# A nanobody against a DUF1330 domain protein: design review

The target is a DUF1330 domain-containing protein from Pseudomonadota, a member of a family whose name marks it as a domain of unknown function. The sequence used here may be one domain of it.

Target sequence: MTAFYIGQHEIDDEAAFADYLKQTRPFIEKHGGRYLTKAGTHEMLEGPRPSRVVVVEFPSKRAIKDWYNDPGYRPLIAKRHAAARSVMIAVEGQ

The binder is a nanobody of 118 residues, numbered sequentially along the chain rather than by an antibody scheme.

Starting binder sequence: QVQLQESGGGLVQAGGSLRLSCAASGSSFIVKSFGWYRQAPGKEREFVAAITYDGDAGYADSVKGRFTISRDNAKNTVYLQMNSLKPEDTAVYYCAVRLPGGRRRKYWGQGTQVTVSS

The structures are computed, and each swap's effect is read from a structure prediction model's confidence in the interface, not from a measurement.

The site centres on a target helix running from Arg74 through Ala83, continues into the strand residues Ala84, Arg85 and Ser86, and is flanked by loop residues Asp12 and Asp13 and by Ala16, Asp19 and Gln23 on another helix. It mixes small alanines with charged side chains of both signs. In the starting design, CDR2 lies along the helix, with binder Asp54 and Asp56 paired to target Arg74, while CDR3 reaches Asp12 and the strand.

## Pro100Leu + Arg104Gln

In the Pro100Leu + Arg104Gln variant, recognition of the target is predicted to be better, and both swaps carry forward. Both positions are in CDR3. Arg104 only grazes target Arg85; Gln104 packs against it, and its side chain hydrogen-bonds to the backbone of Ser86. Residue 100 has no steady contact before or after. A likely reason is that a neutral, polar side chain sits beside Arg85 more easily than a second arginine does.

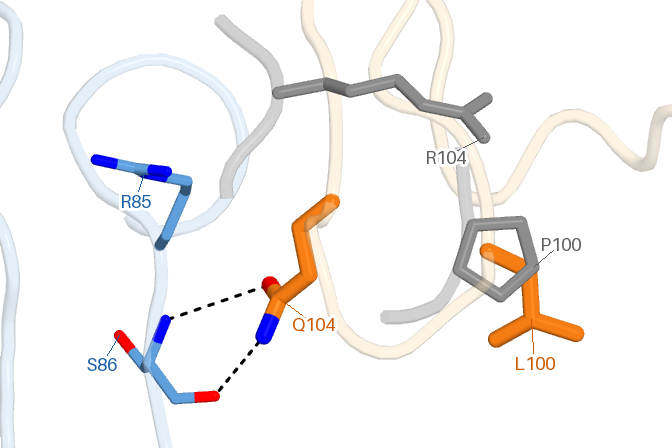
Pro100Leu and Arg104Gln near target Arg85 and Ser86, with the old side chains in gray, the new ones in orange and the target's residues in blue. Each close-up shows one of several predicted models, with close polar atoms joined by dashes; a bond that most other predictions lack is treated as absent in the text.

## Lys32Ser + Ser33Thr + Arg103Asp

The Lys32Ser + Ser33Thr + Arg103Asp variant's grip on the target is predicted to be tighter than before, so it becomes the incumbent. In CDR1, Lys32 gives up its packing on target His81, while Thr33 packs there and hydrogen-bonds to the same histidine. In CDR3, residue 103 stays at the edge of Arg85. Leu100 now packs on His81, though Thr52 loses Ile77. Taking a positive charge away from Arg85 probably helps, but the three swaps are not separated.

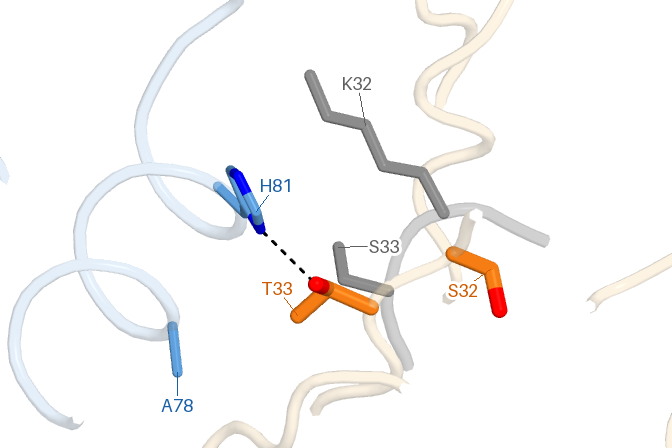
Lys32Ser and Ser33Thr in CDR1, drawn with target Ala78 and His81.

## Val31Ile + Gly58Asp

The Val31Ile + Gly58Asp variant shows much reduced predicted binding to the target, and the incumbent stays. Val31, in CDR1, has no steady target contact to lose. Gly58, in CDR2, lightly touches Pro75, Ala78 and Lys79. The model finds no reliable placement for this variant, so its contacts cannot say which swap does the harm, or how.

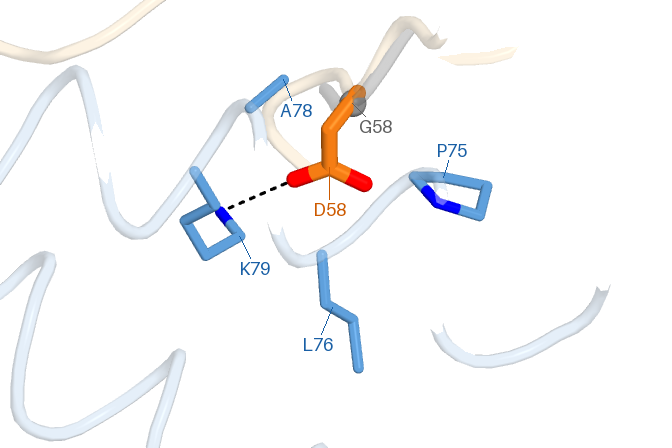
Gly58Asp in CDR2, drawn with target Pro75, Leu76, Ala78 and Lys79.

## Thr33Ser + Gly58Ser + Tyr59Ser + Arg98Ser

Relative to the incumbent, Thr33Ser + Gly58Ser + Tyr59Ser + Arg98Ser makes the binder a far poorer predicted binder of the target, and it is set aside. Before the change, Thr33 holds His81, Tyr59 hydrogen-bonds to Lys79 through its own backbone, and Arg98 forms a salt bridge with Asp12 while its side chain bonds to the backbone of His81 and Ala84. The variant has no dependable pose. Serine has no charge to offer Asp12, which may be part of the problem, but four swaps arrive together.

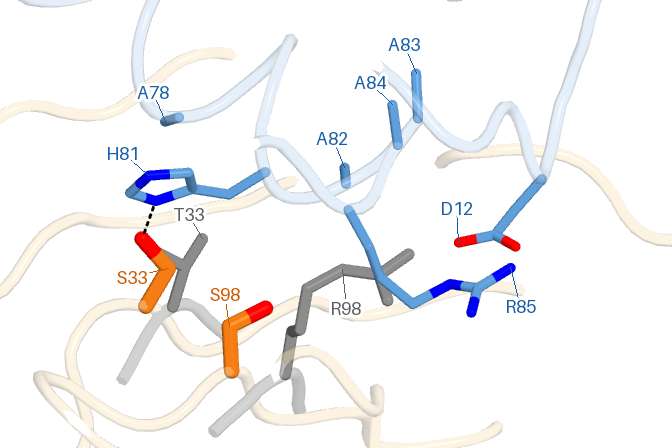
Thr33Ser and Arg98Ser, drawn with target Asp12, Ala78, and His81 through Arg85.

## Tyr53Arg + Gly58Asp

In the Tyr53Arg + Gly58Asp variant, recognition of the target is predicted to be much poorer; the incumbent is unchanged. Both swaps are in CDR2. Residue 53 makes no steady contact either way. Asp58 packs on Pro75 and Lys79 and forms a salt bridge with Lys79, and contacts also appear from Tyr37 to Asp13, Phe47 to Ala16 and Thr52 to Ile77. Against that, Tyr59's backbone bond to Lys79 and Leu100's packing on His81 disappear. Those losses may outweigh the new charge pair, though the contacts alone do not settle it.

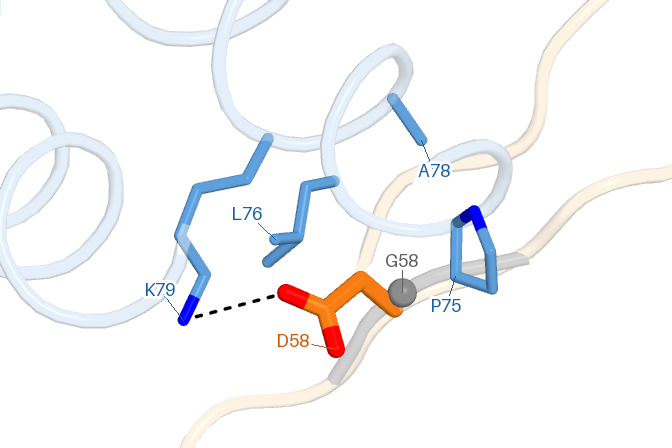
Gly58Asp, drawn with target Pro75, Leu76, Ala78 and Lys79.

## Asp103Arg + Gln104Arg

The Asp103Arg + Gln104Arg variant's grip on the target is predicted to be far looser than before, and neither swap is kept. Arg103 has no steady contact. Arg104 still packs on Arg85 but drops the bond to the backbone of Ser86. Nearby, Arg98 loses its bond to the backbone of Ala84, and Leu100 comes away from His81. Two extra positive charges close to target Arg85 plausibly repel it.

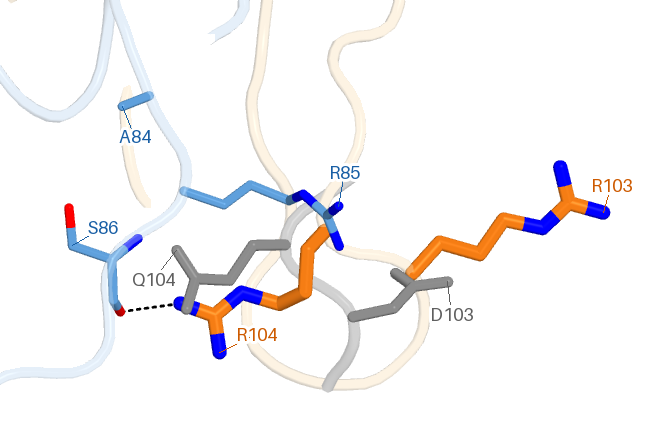
Asp103Arg and Gln104Arg in CDR3, drawn with target Ala84, Arg85 and Ser86.

## Thr33Ile + Ala57Arg + Gly58Ala

The Thr33Ile + Ala57Arg + Gly58Ala variant shows much reduced predicted binding to the target, leaving the incumbent in place. Thr33 starts with a hydrogen bond to His81, while Ala57 and Gly58 make only light contact around Pro75, Ala78 and Lys79. No trustworthy pose emerges for the variant. Isoleucine's side chain cannot hydrogen-bond to His81, a possible contributor, but the other two swaps may matter as much.

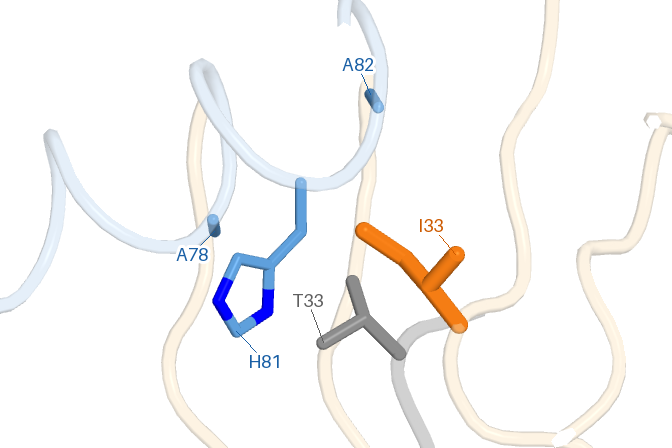
Thr33Ile in CDR1, drawn with target Ala78, His81 and Ala82.

## Asp54Asn + Gly58Tyr + Tyr59Trp + Lys106Glu

Relative to the incumbent, Asp54Asn + Gly58Tyr + Tyr59Trp + Lys106Glu makes the binder a far poorer predicted binder of the target, so it goes no further. The incumbent has Asp54 in a salt bridge with Arg74, Tyr59's backbone bonded to Lys79, and Lys106's side chain, in CDR3, bonded to the backbone of Ala82. The variant's placement is too uncertain to show what replaces them. Asparagine is neutral and cannot keep the salt bridge, which may account for some of the drop.

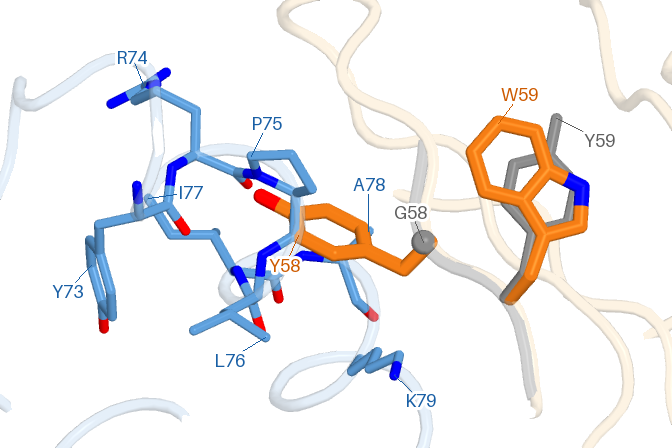
Gly58Tyr and Tyr59Trp, with the variant laid onto the earlier pose and target Tyr73 through Lys79 drawn.

## Ala50Val + Lys106His

In the Ala50Val + Lys106His variant, recognition of the target is predicted to be much poorer, and the incumbent holds. Ala50, in CDR2, packs on target Ala78; Lys106 bonds to the backbone of Ala82. The model offers no firm pose for the pair. Valine is bulkier than alanine and may crowd a close contact, but the effect of histidine at 106 cannot be told apart from it.

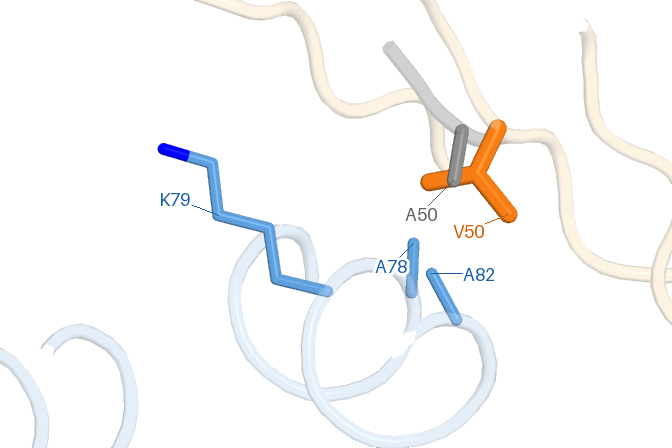
Ala50Val in CDR2, drawn with target Ala78, Lys79 and Ala82.

## Gly58Asn + Arg98Asp + Leu100Pro

The Gly58Asn + Arg98Asp + Leu100Pro variant's grip on the target is predicted to be far looser than before, and the incumbent stands. Arg98 pairs with Asp12, and Leu100 packs on His81; Gly58 contributes only light touches. The variant's own contacts are unresolved. Aspartate at 98 would put a negative charge where a positive one had met Asp12, so repulsion is a reasonable suspicion.

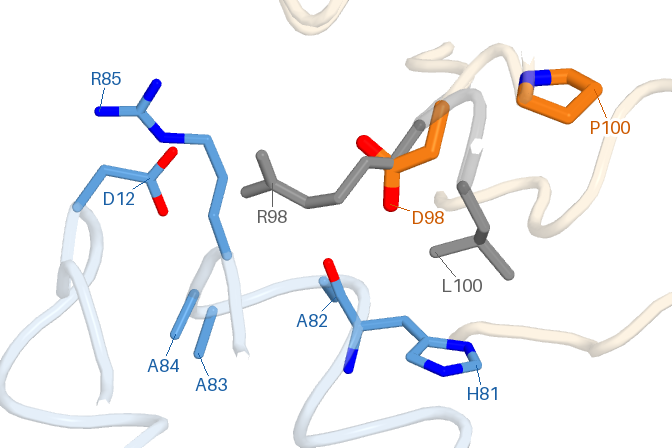
Arg98Asp and Leu100Pro, with the variant laid onto the earlier pose and target Asp12 and His81 through Arg85 drawn.

## Ser32Gly + Tyr53Arg + Gly58Asp + Asp103Asn

The Ser32Gly + Tyr53Arg + Gly58Asp + Asp103Asn variant shows improved predicted binding to the target, and all four swaps join the incumbent. Asp58 packs on Pro75 and Lys79 and forms a salt bridge with Lys79. This time Tyr59 keeps its backbone bond there. Phe47 gains Ala16, Thr52 gains Ile77, and Arg98 gains packing on His81. Residues 32 and 53 touch nothing steadily, and Asn103 only brushes Arg85. The opposite charges of Asp58 and Lys79 likely help, yet Tyr53Arg + Gly58Asp without the other two swaps fares far worse. The contacts do not show why the company matters.

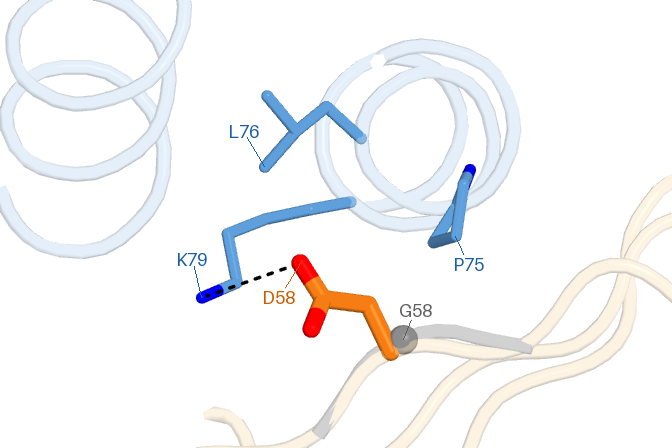
Gly58Asp, drawn with target Pro75, Leu76 and Lys79.

## Thr33Ala + Asp58Ala

Relative to the incumbent, Thr33Ala + Asp58Ala makes the binder a far poorer predicted binder of the target, and it is not adopted. Ala33 still packs on His81 but loses the hydrogen bond and the packing on Ala78. Ala58 keeps contact with Lys79 but not the salt bridge. Phe47 also leaves Ala16, and Tyr59's backbone bond to Lys79 goes. Alanine can replace neither the polar group at 33 nor the charge at 58, a probable cause that the paired swaps leave undivided.

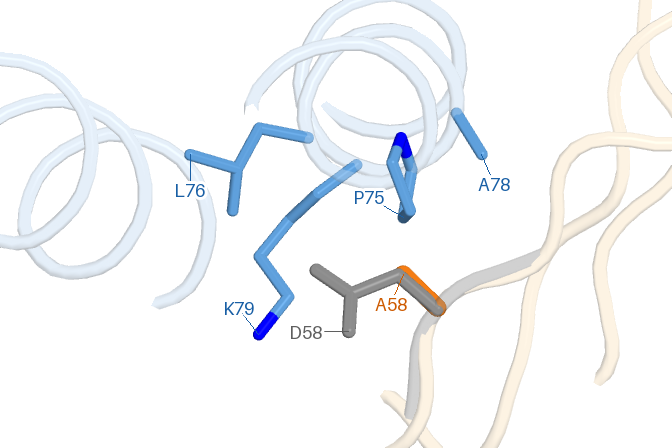
Asp58Ala, drawn with target Pro75, Leu76, Ala78 and Lys79.

## Thr33Ser + Gln104Gly

In the Thr33Ser + Gln104Gly variant, recognition of the target is predicted to be much poorer, so the incumbent remains. Ser33 keeps its hydrogen bond and packing on His81 but no longer reaches Ala78. Gly104 merely skims Arg85, and the bond to the backbone of Ser86 is gone. Tyr59's backbone bond and Leu100's packing on His81 vanish too. Glycine has no side chain to do glutamine's work, which may be the larger loss, though the variant does not isolate it.

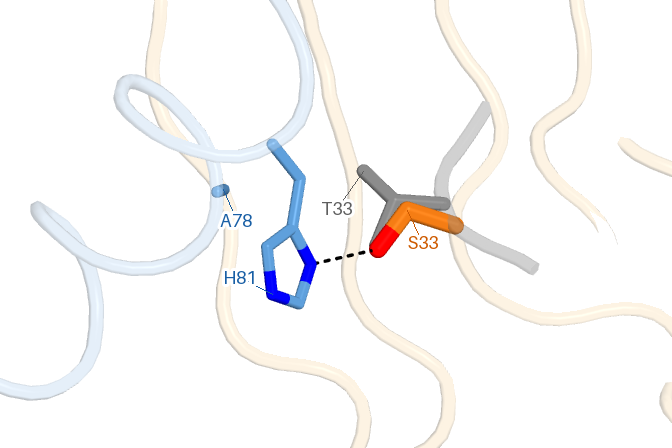
Thr33Ser, drawn with target Ala78 and His81.

## Asp58Ser + Tyr59Asn + Lys106Leu

The Asp58Ser + Tyr59Asn + Lys106Leu variant's grip on the target is predicted to be looser than before, and the incumbent is retained. Ser58 packs on Lys79 without a salt bridge, and Asn59 barely reaches that lysine, its backbone bond lost. Lys106 had paired with Asp12 and bonded to the backbone of Ala82; Leu106 just grazes Asp12. Losing charged partners for both Lys79 and Asp12 is a plausible reason.

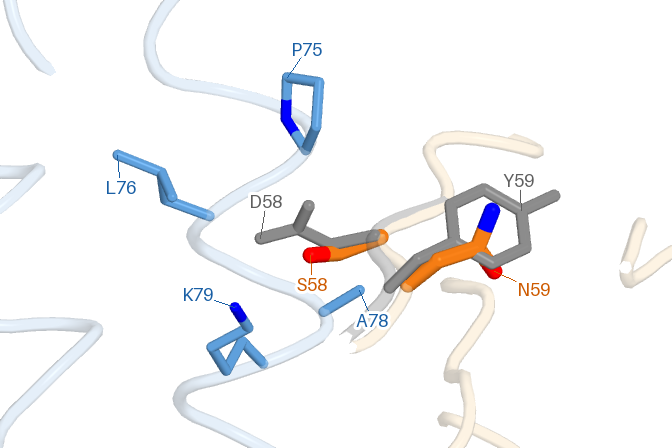
Asp58Ser and Tyr59Asn, drawn with target Pro75, Leu76, Ala78 and Lys79.

## Ala50Phe + Thr52Phe + Asp54Lys + Asn103Trp

The Ala50Phe + Thr52Phe + Asp54Lys + Asn103Trp variant shows much reduced predicted binding to the target, and the incumbent is kept. Ala50 and Thr52 pack closely on Ala78, with Thr52 also on Ile77, and Asp54 pairs with Arg74. The variant yields no pose worth reading in detail. Lysine at 54 would bring a like charge towards Arg74, one likely fault among four simultaneous swaps.

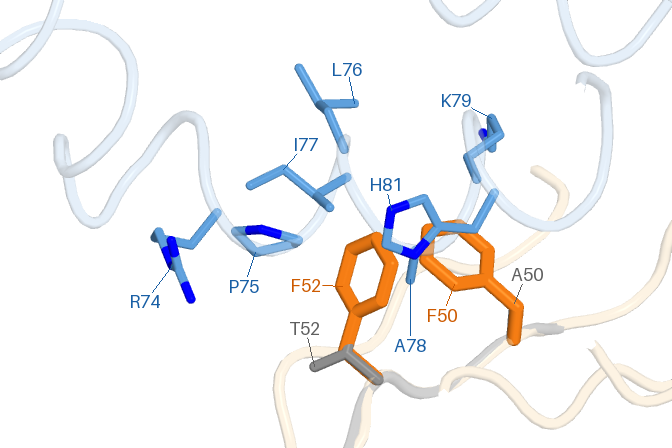
Ala50Phe and Thr52Phe, with the variant laid onto the earlier pose and target Arg74 through Lys79 and His81 drawn.

## Asp56Thr + Arg98Phe

Relative to the incumbent, Asp56Thr + Arg98Phe makes the binder a poorer predicted binder of the target, and neither swap is taken up. Thr56 still packs on Arg74 but loses the salt bridge. Phe98 packs on His81 and Ala82, giving up the salt bridge with Asp12 and the bond to the backbone of His81. New packing from Tyr37 on Asp13 and Lys106 on Asp12 does not make up the difference. Both swaps trade charge for neutral side chains opposite charged target residues, which probably costs binding.

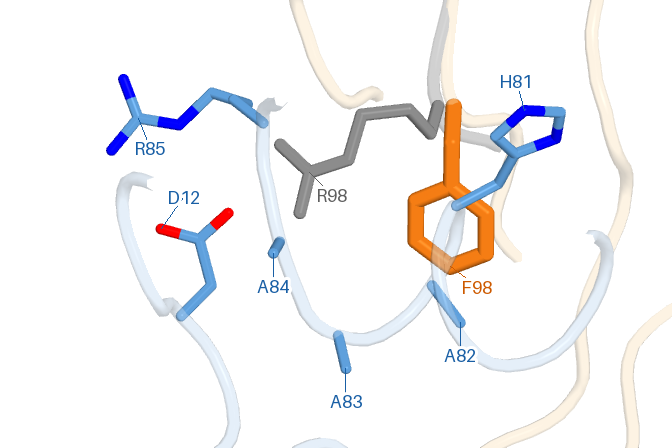
Arg98Phe in CDR3, drawn with target Asp12 and His81 through Arg85.

## The best design

The overall best is the incumbent established by Ser32Gly + Tyr53Arg + Gly58Asp + Asp103Asn, built on the two earlier accepted variants. It is predicted to bind far better than the starting design, with a confidently modelled interface. Whether it binds in reality is unknown.

Final binder sequence: QVQLQESGGGLVQAGGSLRLSCAASGSSFIVGTFGWYRQAPGKEREFVAAITRDGDADYADSVKGRFTISRDNAKNTVYLQMNSLKPEDTAVYYCAVRLLGGNQRKYWGQGTQVTVSS

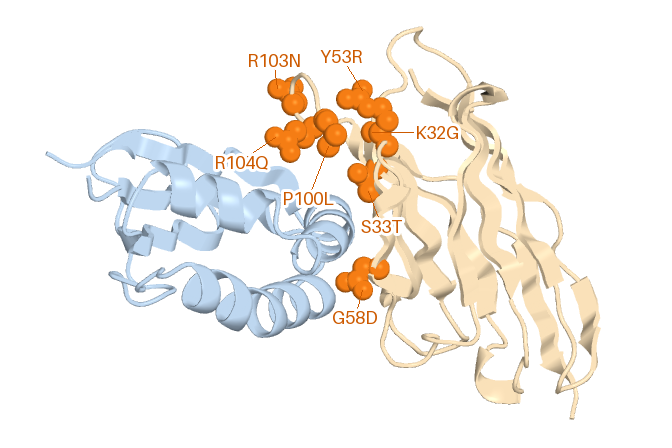
The whole final complex, with the target in pale blue, the binder in pale orange and the side chains that differ from the start as orange spheres.

## What this target wants from a binder

The predictions favor matching the target's charges. Binder Asp54 and Asp56 suit Arg74, Asp58 suits Lys79, and Arg98 and Lys106 suit Asp12. Every replacement tried at 54, 56, 98 and 106 comes in a losing variant, always alongside other swaps. Asp58 is less certain: it appears in losing variants as well as in the best design, so its value seems to depend on its surroundings.

Around Arg85, they favor neutral Gln104, which also reaches the backbone of Ser86, and argue against adding arginines at 103 and 104. Against His81, Thr33 offers both a hydrogen bond and packing, and Leu100 adds packing. Along the helix, small Ala50 and Thr52 fit beside Ala78, and the bulkier side chains tried there all sit in losing variants. Tyr59 is best left alone, even though its bond to Lys79 comes from its backbone.

Since no swap is tested alone, these are preferences to carry forward with care, not separate proofs.